# A minibinder at the helical surface of septicolysin

The target sequence, from the bacterial protein septicolysin: MKLAEALILRSDLQKRIEQLKNRLRNNVMVQEGEKPSEEPDVLLEELDDCLLELTDIIKRINKTNNATKFNKEWTLADALAERDKLWEKRLVLSHITEAASVKQDRYSRTEIKYISVVNVKELQKQIDKLSKEYRELDTKIQGLNWTIDLI

The starting design, a 65-residue minibinder: VDKEFRNSARFRSGVRESIEMYREYIREFREDIASGELSPEQVKAERELIEELLAQIRELRQQLQ

Backbone model:
């Protein structure tokens, strides 16, 4: 199986586990004299099967990411960490830009004077640069994920 | 991936999500090129990324047929 197919399977198993958790929560208590819509023991067995499969796929994904060369300096695992860094920085700068913009609007409608201590225009330029770097890196990661086999 | 999962609605949905993400990347790269702010070398590099994404979309669409 391709690494990208394994990543889709991992995501599917995670979603199935969340759904099973909700189904269990809804079926552990019933009115006296009634039966649950689904048997908790059956749901628990399905949950165990999903957790075993998820654990196996996670271990194999991690092994594949660590064993795969992405470029001269990086494994695929390193590339994923660098991509995640770009995403997190972009997210933080976006929140800062929103906070500075909301405060300007709110205070401009009052008699209290406040000023921004951050350059919103420069932050937006950095956000745009980070978005581009993320796309470029992720395009290469996605291409590699579809070409390599899961160990 | 086993044949049953590969044919599943969940797998097909995951493939469609990948295609949609690649279309968004292509749109953004094209906007970047259209800005007129890139060097010829940067334009060439981004066009190569677009072609890679288009090739991946074609492969994924064939898997959904």
């Amino acid at each position: 199986m391709k690494l990208a197919e394994a990543l889709i399977l991992r995501s599917d198993l995670q979603k199935r586990i969340e759904q099973l958790k909700n189904r269990l929560r809804n079926n552990v208590m019933v009115q006296e004299g009634e039966k649950p819509s689904e048997e908790p023991d059956v749901l628990l067995e399905e949950l165990d099967d999903c957790l075993l499969e998820l654990t196996d796929i996670i271990k194999r994904i991690n092994k594949t990411n660590n064993a795969t060369k992405f470029n001269k300096e990086w494994t695929l695992a390193d590339a994923l960490a660098e991509r995640d860094k770009l995403w997190e920085k972009r997210l933080v700068l976006s929140h800062i830009t929103e906070a500075a913009s909301v405060k300007q609007d709110r205070y401009s409608r009052t008699e209290i004077k406040y000023i921004s201590v951050v350059n919103v225009k420069e932050l937006q330029k950095q956000i745009d640069k980070l978005s581009k770097e993320y796309r470029e890196l992720d395009t290469k990661i996605q291409g590699l994920n579809w070409t390599i086999d899961l160990i | 991936v086993d044949k049953e999962f590969r044919n599943s609605a969940r797998f097909r949905s995951g493939v469609r999500e990948s295609i949609e993400m690649y279309r968004e990347y292509i749109r953004e790269f094209r906007e970047d090129i259209a800005s007129g702010e890139l060097s010829p070398e940067q334009v060439k590099a981004e066009r190569e990324l677009i072609e890679e994404l288009l090739a991946q979309i074609r492969e994924l669409r064939q898997q959904l047929q």

The site is mostly helical and joins two stretches of the target. One includes Glu5, Ile8, Leu9 and Asp12, which meet binder helix 1 and the start of helix 2. The other runs from Lys132 to Trp146 and faces binder helices 2 and 3.

All structures and binding effects described here are computational predictions, not measurements. Each step is compared with the parent sequence, the best design up to that point, and all substitutions are in the binder.

## The surface around target Arg135

Step 1, F29M + L49E, makes predicted binding much weaker. In the parent, binder Phe29 lies against target Arg135 and Glu136, and binder Leu49 against target Glu136, Thr139 and Lys140. The variant cannot be placed reliably on the target. Losing a ring and putting a carboxylate near Glu136 could both be costly, but their effects cannot be separated.

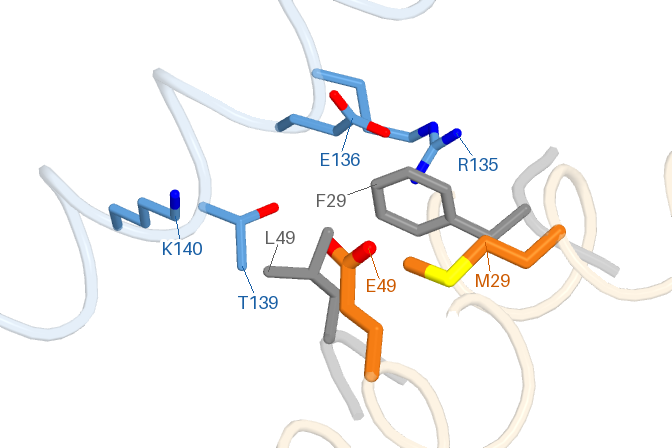
F29M + L49E beside target Arg135, Glu136, Thr139 and Lys140, with old side chains in gray, new ones in orange and target residues in blue. The close-ups each come from a single predicted structure, whose polar contacts are dashed; a bond that most other predictions lack is treated as absent in the text.

With F29Q in step 2, predicted affinity falls sharply. Glutamine keeps the contact with target Arg135 but loses Glu136, and binder Tyr22 loses its hydrogen bond to target Trp146. A flat ring probably covers the aliphatic parts of these charged residues better than a flexible amide does.

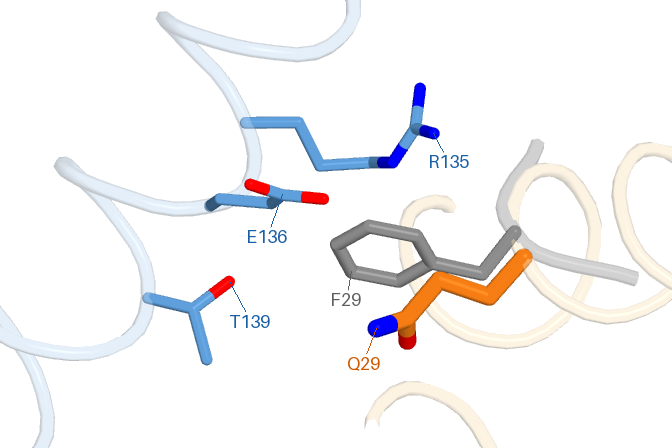
F29Q with target Arg135, Glu136 and Thr139.

Step 3, Y25F, also gives far weaker predicted binding. The ring still rests on target Arg135 and Asp138, but without a hydroxyl it cannot hydrogen-bond to Asp138. That bond appears important, perhaps because the partly covered carboxylate needs a polar partner.

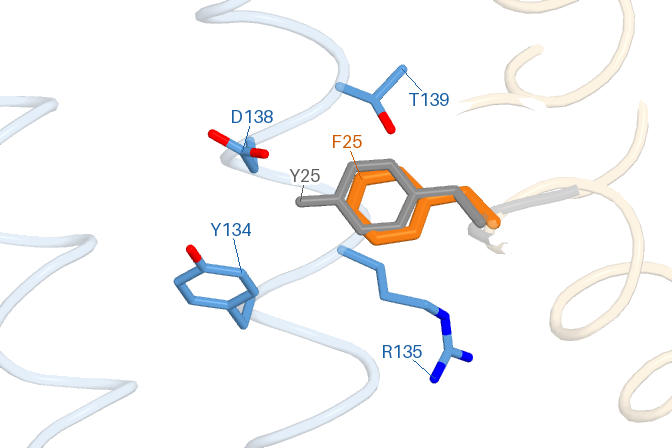
Y25F with target Tyr134, Arg135, Asp138 and Thr139.

## The binder's N-terminus and flanking positions

V1S, in step 4, leaves predicted affinity essentially unchanged. Binder Val1 only grazes target Met1, and serine finds no lasting partner, so little seems at stake at this terminus. Binder Arg10 also stops packing against target Arg16.

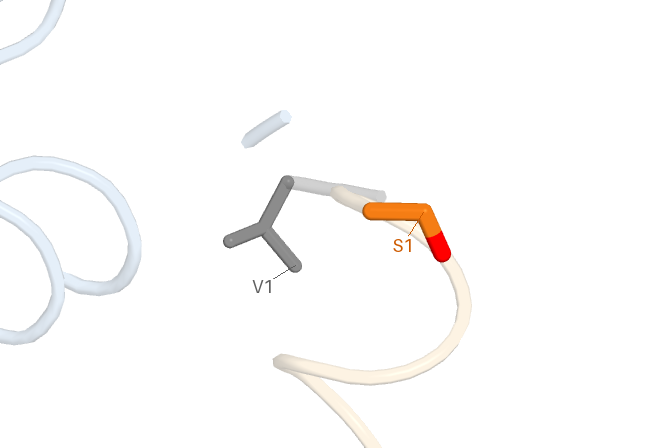
V1S, with the old binder laid onto the new pose and no target residue near enough to be drawn.

In step 5, F5Y makes no clear difference to predicted binding. Binder Phe5 covers target Ile8, Leu9 and Asp12, whereas tyrosine retains only Leu9. Binder Glu46 gains packing against target Lys132, which may offset the loss.

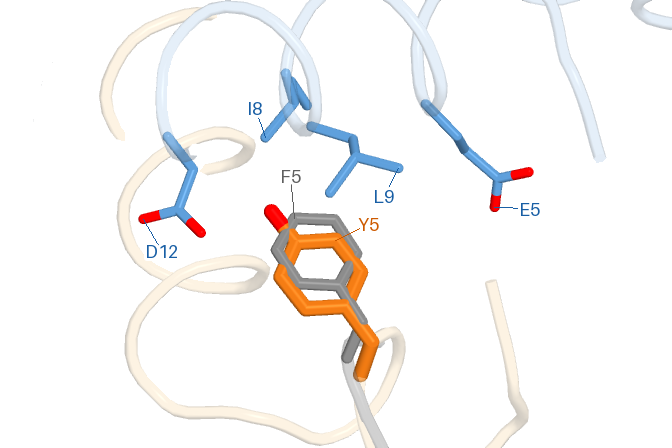
F5Y with target Glu5, Ile8, Leu9 and Asp12.

Predicted affinity holds steady with L53I in step 6. Both isomers pack against target Thr139 from helix 3, suggesting that either hydrophobic shape serves. Elsewhere, binder Gln56 gains contact with target Trp146, while binder Tyr22 loses its bond to that residue and binder Arg10 parts from target Arg16.

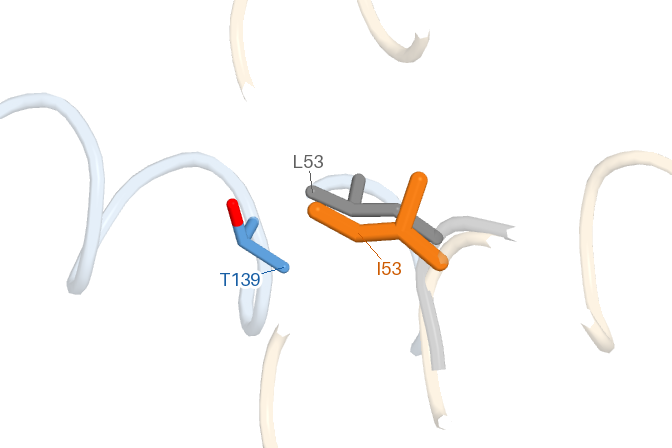
L53I with target Thr139.

Step 7, L38R, has little effect on predicted binding. Leu38, in a binder loop, only brushes target Lys132, and arginine brings a like charge near it. Solvent may soften the repulsion at this edge, and binder Glu46 again gains packing against the lysine.

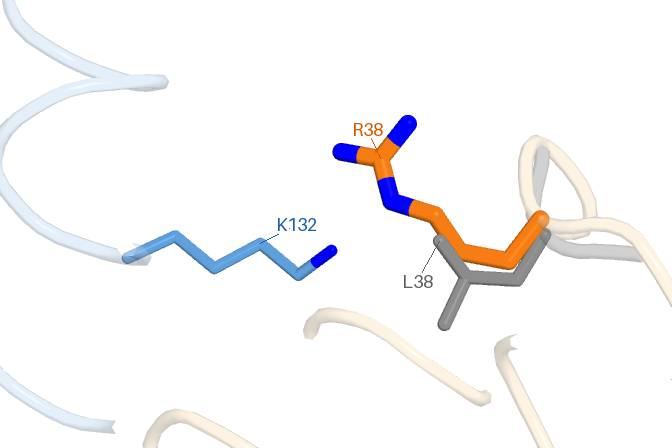
L38R with target Lys132.

## Side chains facing target Ile8, Thr139 and Gln142

In step 8, F5V + F29Y, predicted binding is weaker. Valine gives up the contacts of binder Phe5 with target Ile8, Leu9 and Asp12. Binder Tyr29 keeps the ring's packing and adds hydrogen bonds to target Thr139 and the Arg135 backbone, while binder Leu49 loses Thr139. The shortened side chain at position 5 is a plausible cause, though this pair does not isolate it.

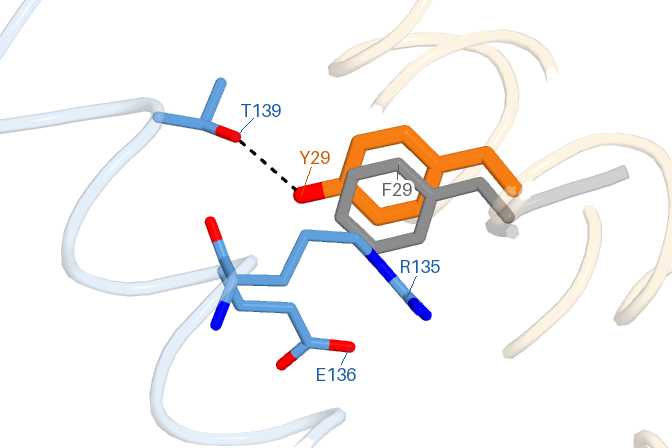
F29Y, from F5V + F29Y, with target Arg135, Glu136 and Thr139.

Predicted affinity rises with F11Y in step 9. Tyrosine packs against target Glu5 and Ile8 just as phenylalanine does, so the local contacts do not explain the gain. Farther away, binder Tyr22 gains a hydrogen bond to target Gln142, binder Gln56 meets target Trp146, and binder Arg10 moves away from the like charge of target Arg16. F11Y enters the parent sequence.

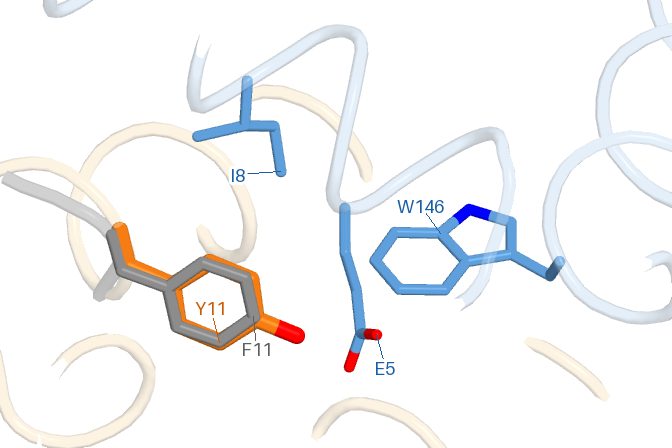
F11Y with target Glu5, Ile8 and Trp146.

Step 10, F29Y alone, leaves predicted binding about the same. The hydroxyl again bonds to target Thr139 and the Arg135 backbone. Losses elsewhere may cancel the benefit: binder Arg10, Glu46 and Leu49 give up, respectively, a hydrogen bond to target Gln19, a salt bridge to Lys132 and packing on Glu136. This neutral result points toward F5V as the liability in step 8, although the parent differs.

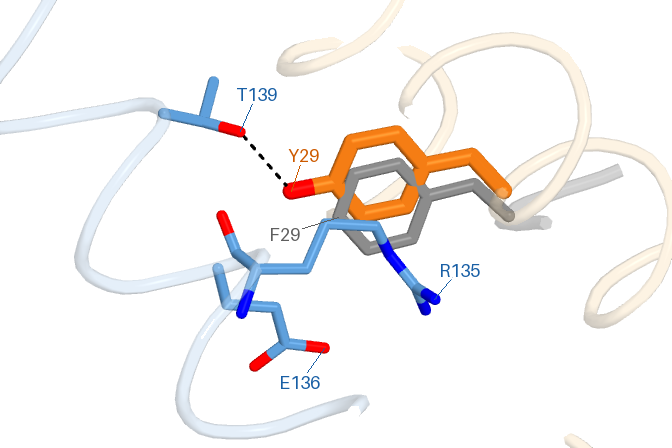
F29Y alone, with target Arg135, Glu136 and Thr139.

With Y22F + F29Y in step 11, predicted binding is stronger. Binder Phe22 gives up the tyrosine's hydrogen bonds to target Gln142 and Trp146 and packs against both residues, while binder Tyr29 bonds as in step 10. Since F29Y alone is neutral on the same parent, the gain seems to need Y22F, by itself or in combination. Nonpolar packing may suit this spot better than a hydroxyl that must shed water. Both substitutions are carried forward.

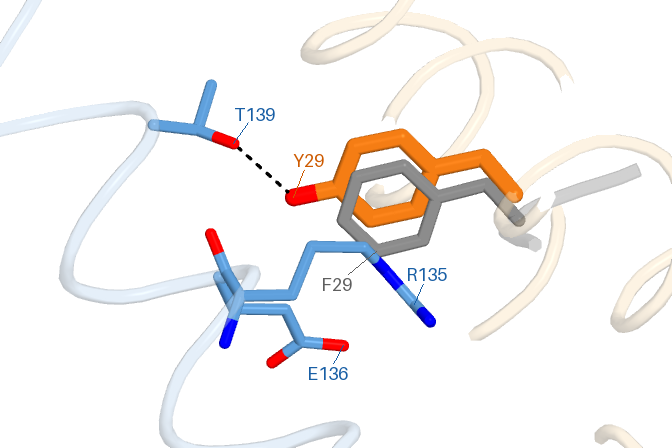
F29Y, from Y22F + F29Y, with target Arg135, Glu136 and Thr139.

Step 12, G14A, raises predicted affinity. Binder Gly14 scarcely reaches target Ile8, but the alanine methyl packs against it, probably filling a small gap while also stabilizing helix 2. Binder Phe5 gains contact with target Asp12 and binder Arg10 bonds to target Gln19, though binder Gln56 loses Trp146. G14A joins the parent sequence.

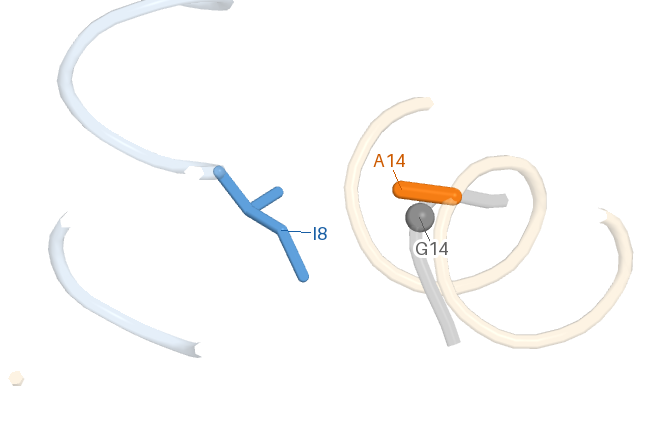
G14A with target Ile8.

## Helix 3 and its neighbours on helix 2

Y29H + L53Y, in step 13, produces a large fall in predicted affinity. Binder His29 contacts target Lys132 and hydrogen-bonds to Arg135, but loses the tyrosine's packing on Glu136 and its bond to Thr139. Binder Tyr53 still touches Thr139, while binder Leu49 no longer does. The smaller, more polar ring at 29, crowding at 53, or both could be responsible.

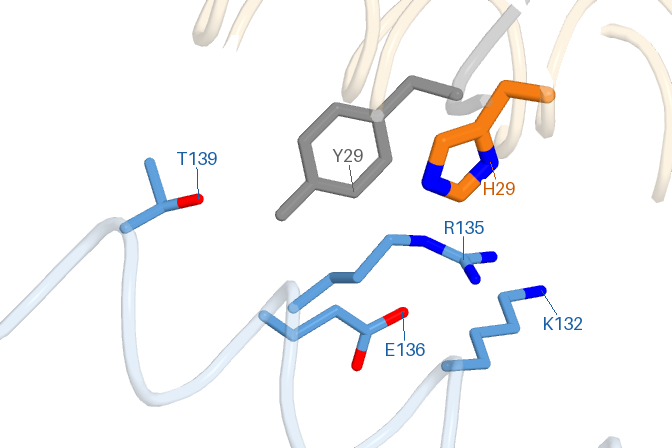
Y29H, from Y29H + L53Y, with target Lys132, Arg135, Glu136 and Thr139.

In step 14, A45F leaves predicted binding level with the parent. Binder Ala45 has no lasting target contact, whereas phenylalanine reaches Glu136. Binder Tyr29 and Leu49 also gain contacts with Glu136, and binder Glu52 forms a salt bridge to target Lys140, while binder Arg10 loses Gln19. Added contacts at this polar edge evidently need not improve the design.

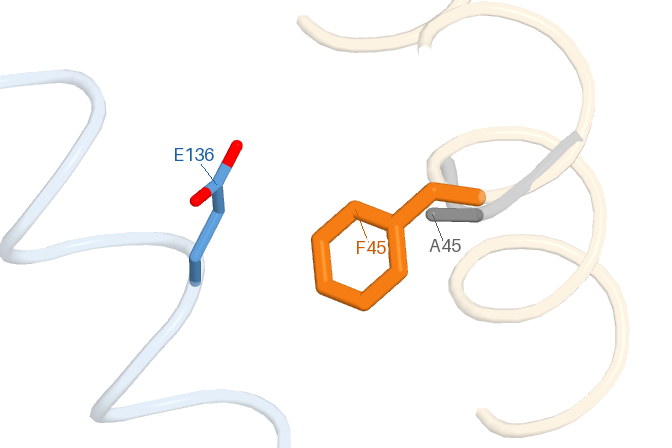
A45F with target Glu136.

Predicted affinity barely moves with Q63K in step 15. Lysine lays its aliphatic chain against target Trp146, which glutamine only skims. Any benefit may be offset as binder Phe5 loses target Asp12 and binder Arg10 loses target Gln19.

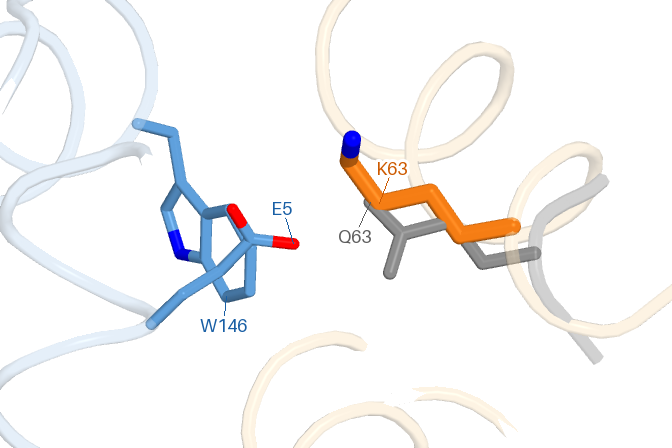
Q63K with target Glu5 and Trp146.

Step 16, E28D + Q56L, yields no appreciable change in predicted binding. The shorter binder Asp28 preserves both packing and the salt bridge with target Arg135. Binder Leu56 packs against target Trp146, where glutamine only grazes Gln142, Gly143 and Trp146. Both substitutions appear tolerated, although opposing effects cannot be excluded.

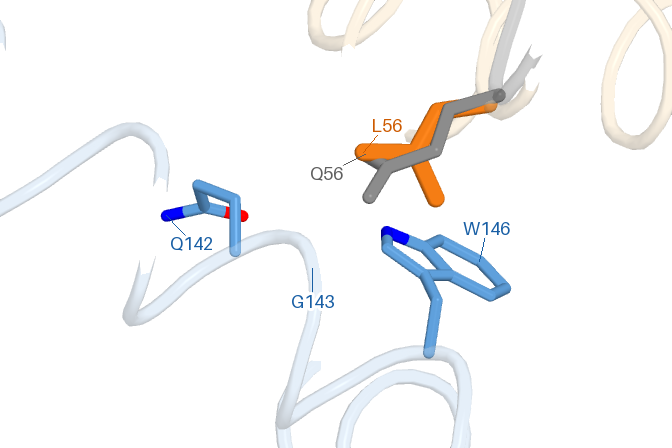
Q56L, from E28D + Q56L, with target Gln142, Gly143 and Trp146.

## The whole interface

The best design comes from step 12 and carries F11Y + G14A + Y22F + F29Y: VDKEFRNSARYRSAVRESIEMFREYIREYREDIASGELSPEQVKAERELIEELLAQIRELRQQLQ

Its predicted binding is much stronger than that of the starting design, and its interface is modelled with confidence. In this complex, the hydroxyl of binder Tyr11 also bonds to target Glu5.

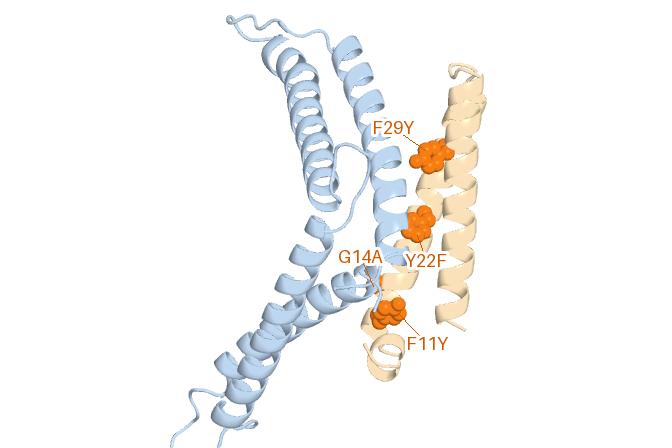
The whole final complex, with the target in pale blue, the binder in pale orange and side chains that differ from the start as orange spheres.

Around target Ile8, the predictions favor an aromatic residue at binder position 5, tyrosine at 11 and alanine at 14. Along the other stretch, they favor tyrosine at 25 to bond with target Asp138, a six-membered aromatic ring at 29 over Arg135 and Glu136, and phenylalanine at 22 against Gln142, at least alongside Tyr29.

Binder Leu49, Leu53 and Leu60 supply hydrophobic cover from target Thr139 to Trp146. Salt bridges, whose individual value is untested, join binder Arg6 to target Glu5, Arg10 to Asp12, Glu28 and Asp32 to Arg135, and Glu46 to Lys132.

The predictions argue most clearly against removing the hydroxyl at 25 or placing glutamine at 29. Valine at 5, methionine or histidine at 29, glutamate at 49 and tyrosine at 53 are suspect, but appear only in pairs. Extra contacts from positions 45, 56 and 63 bring no clear predicted gain.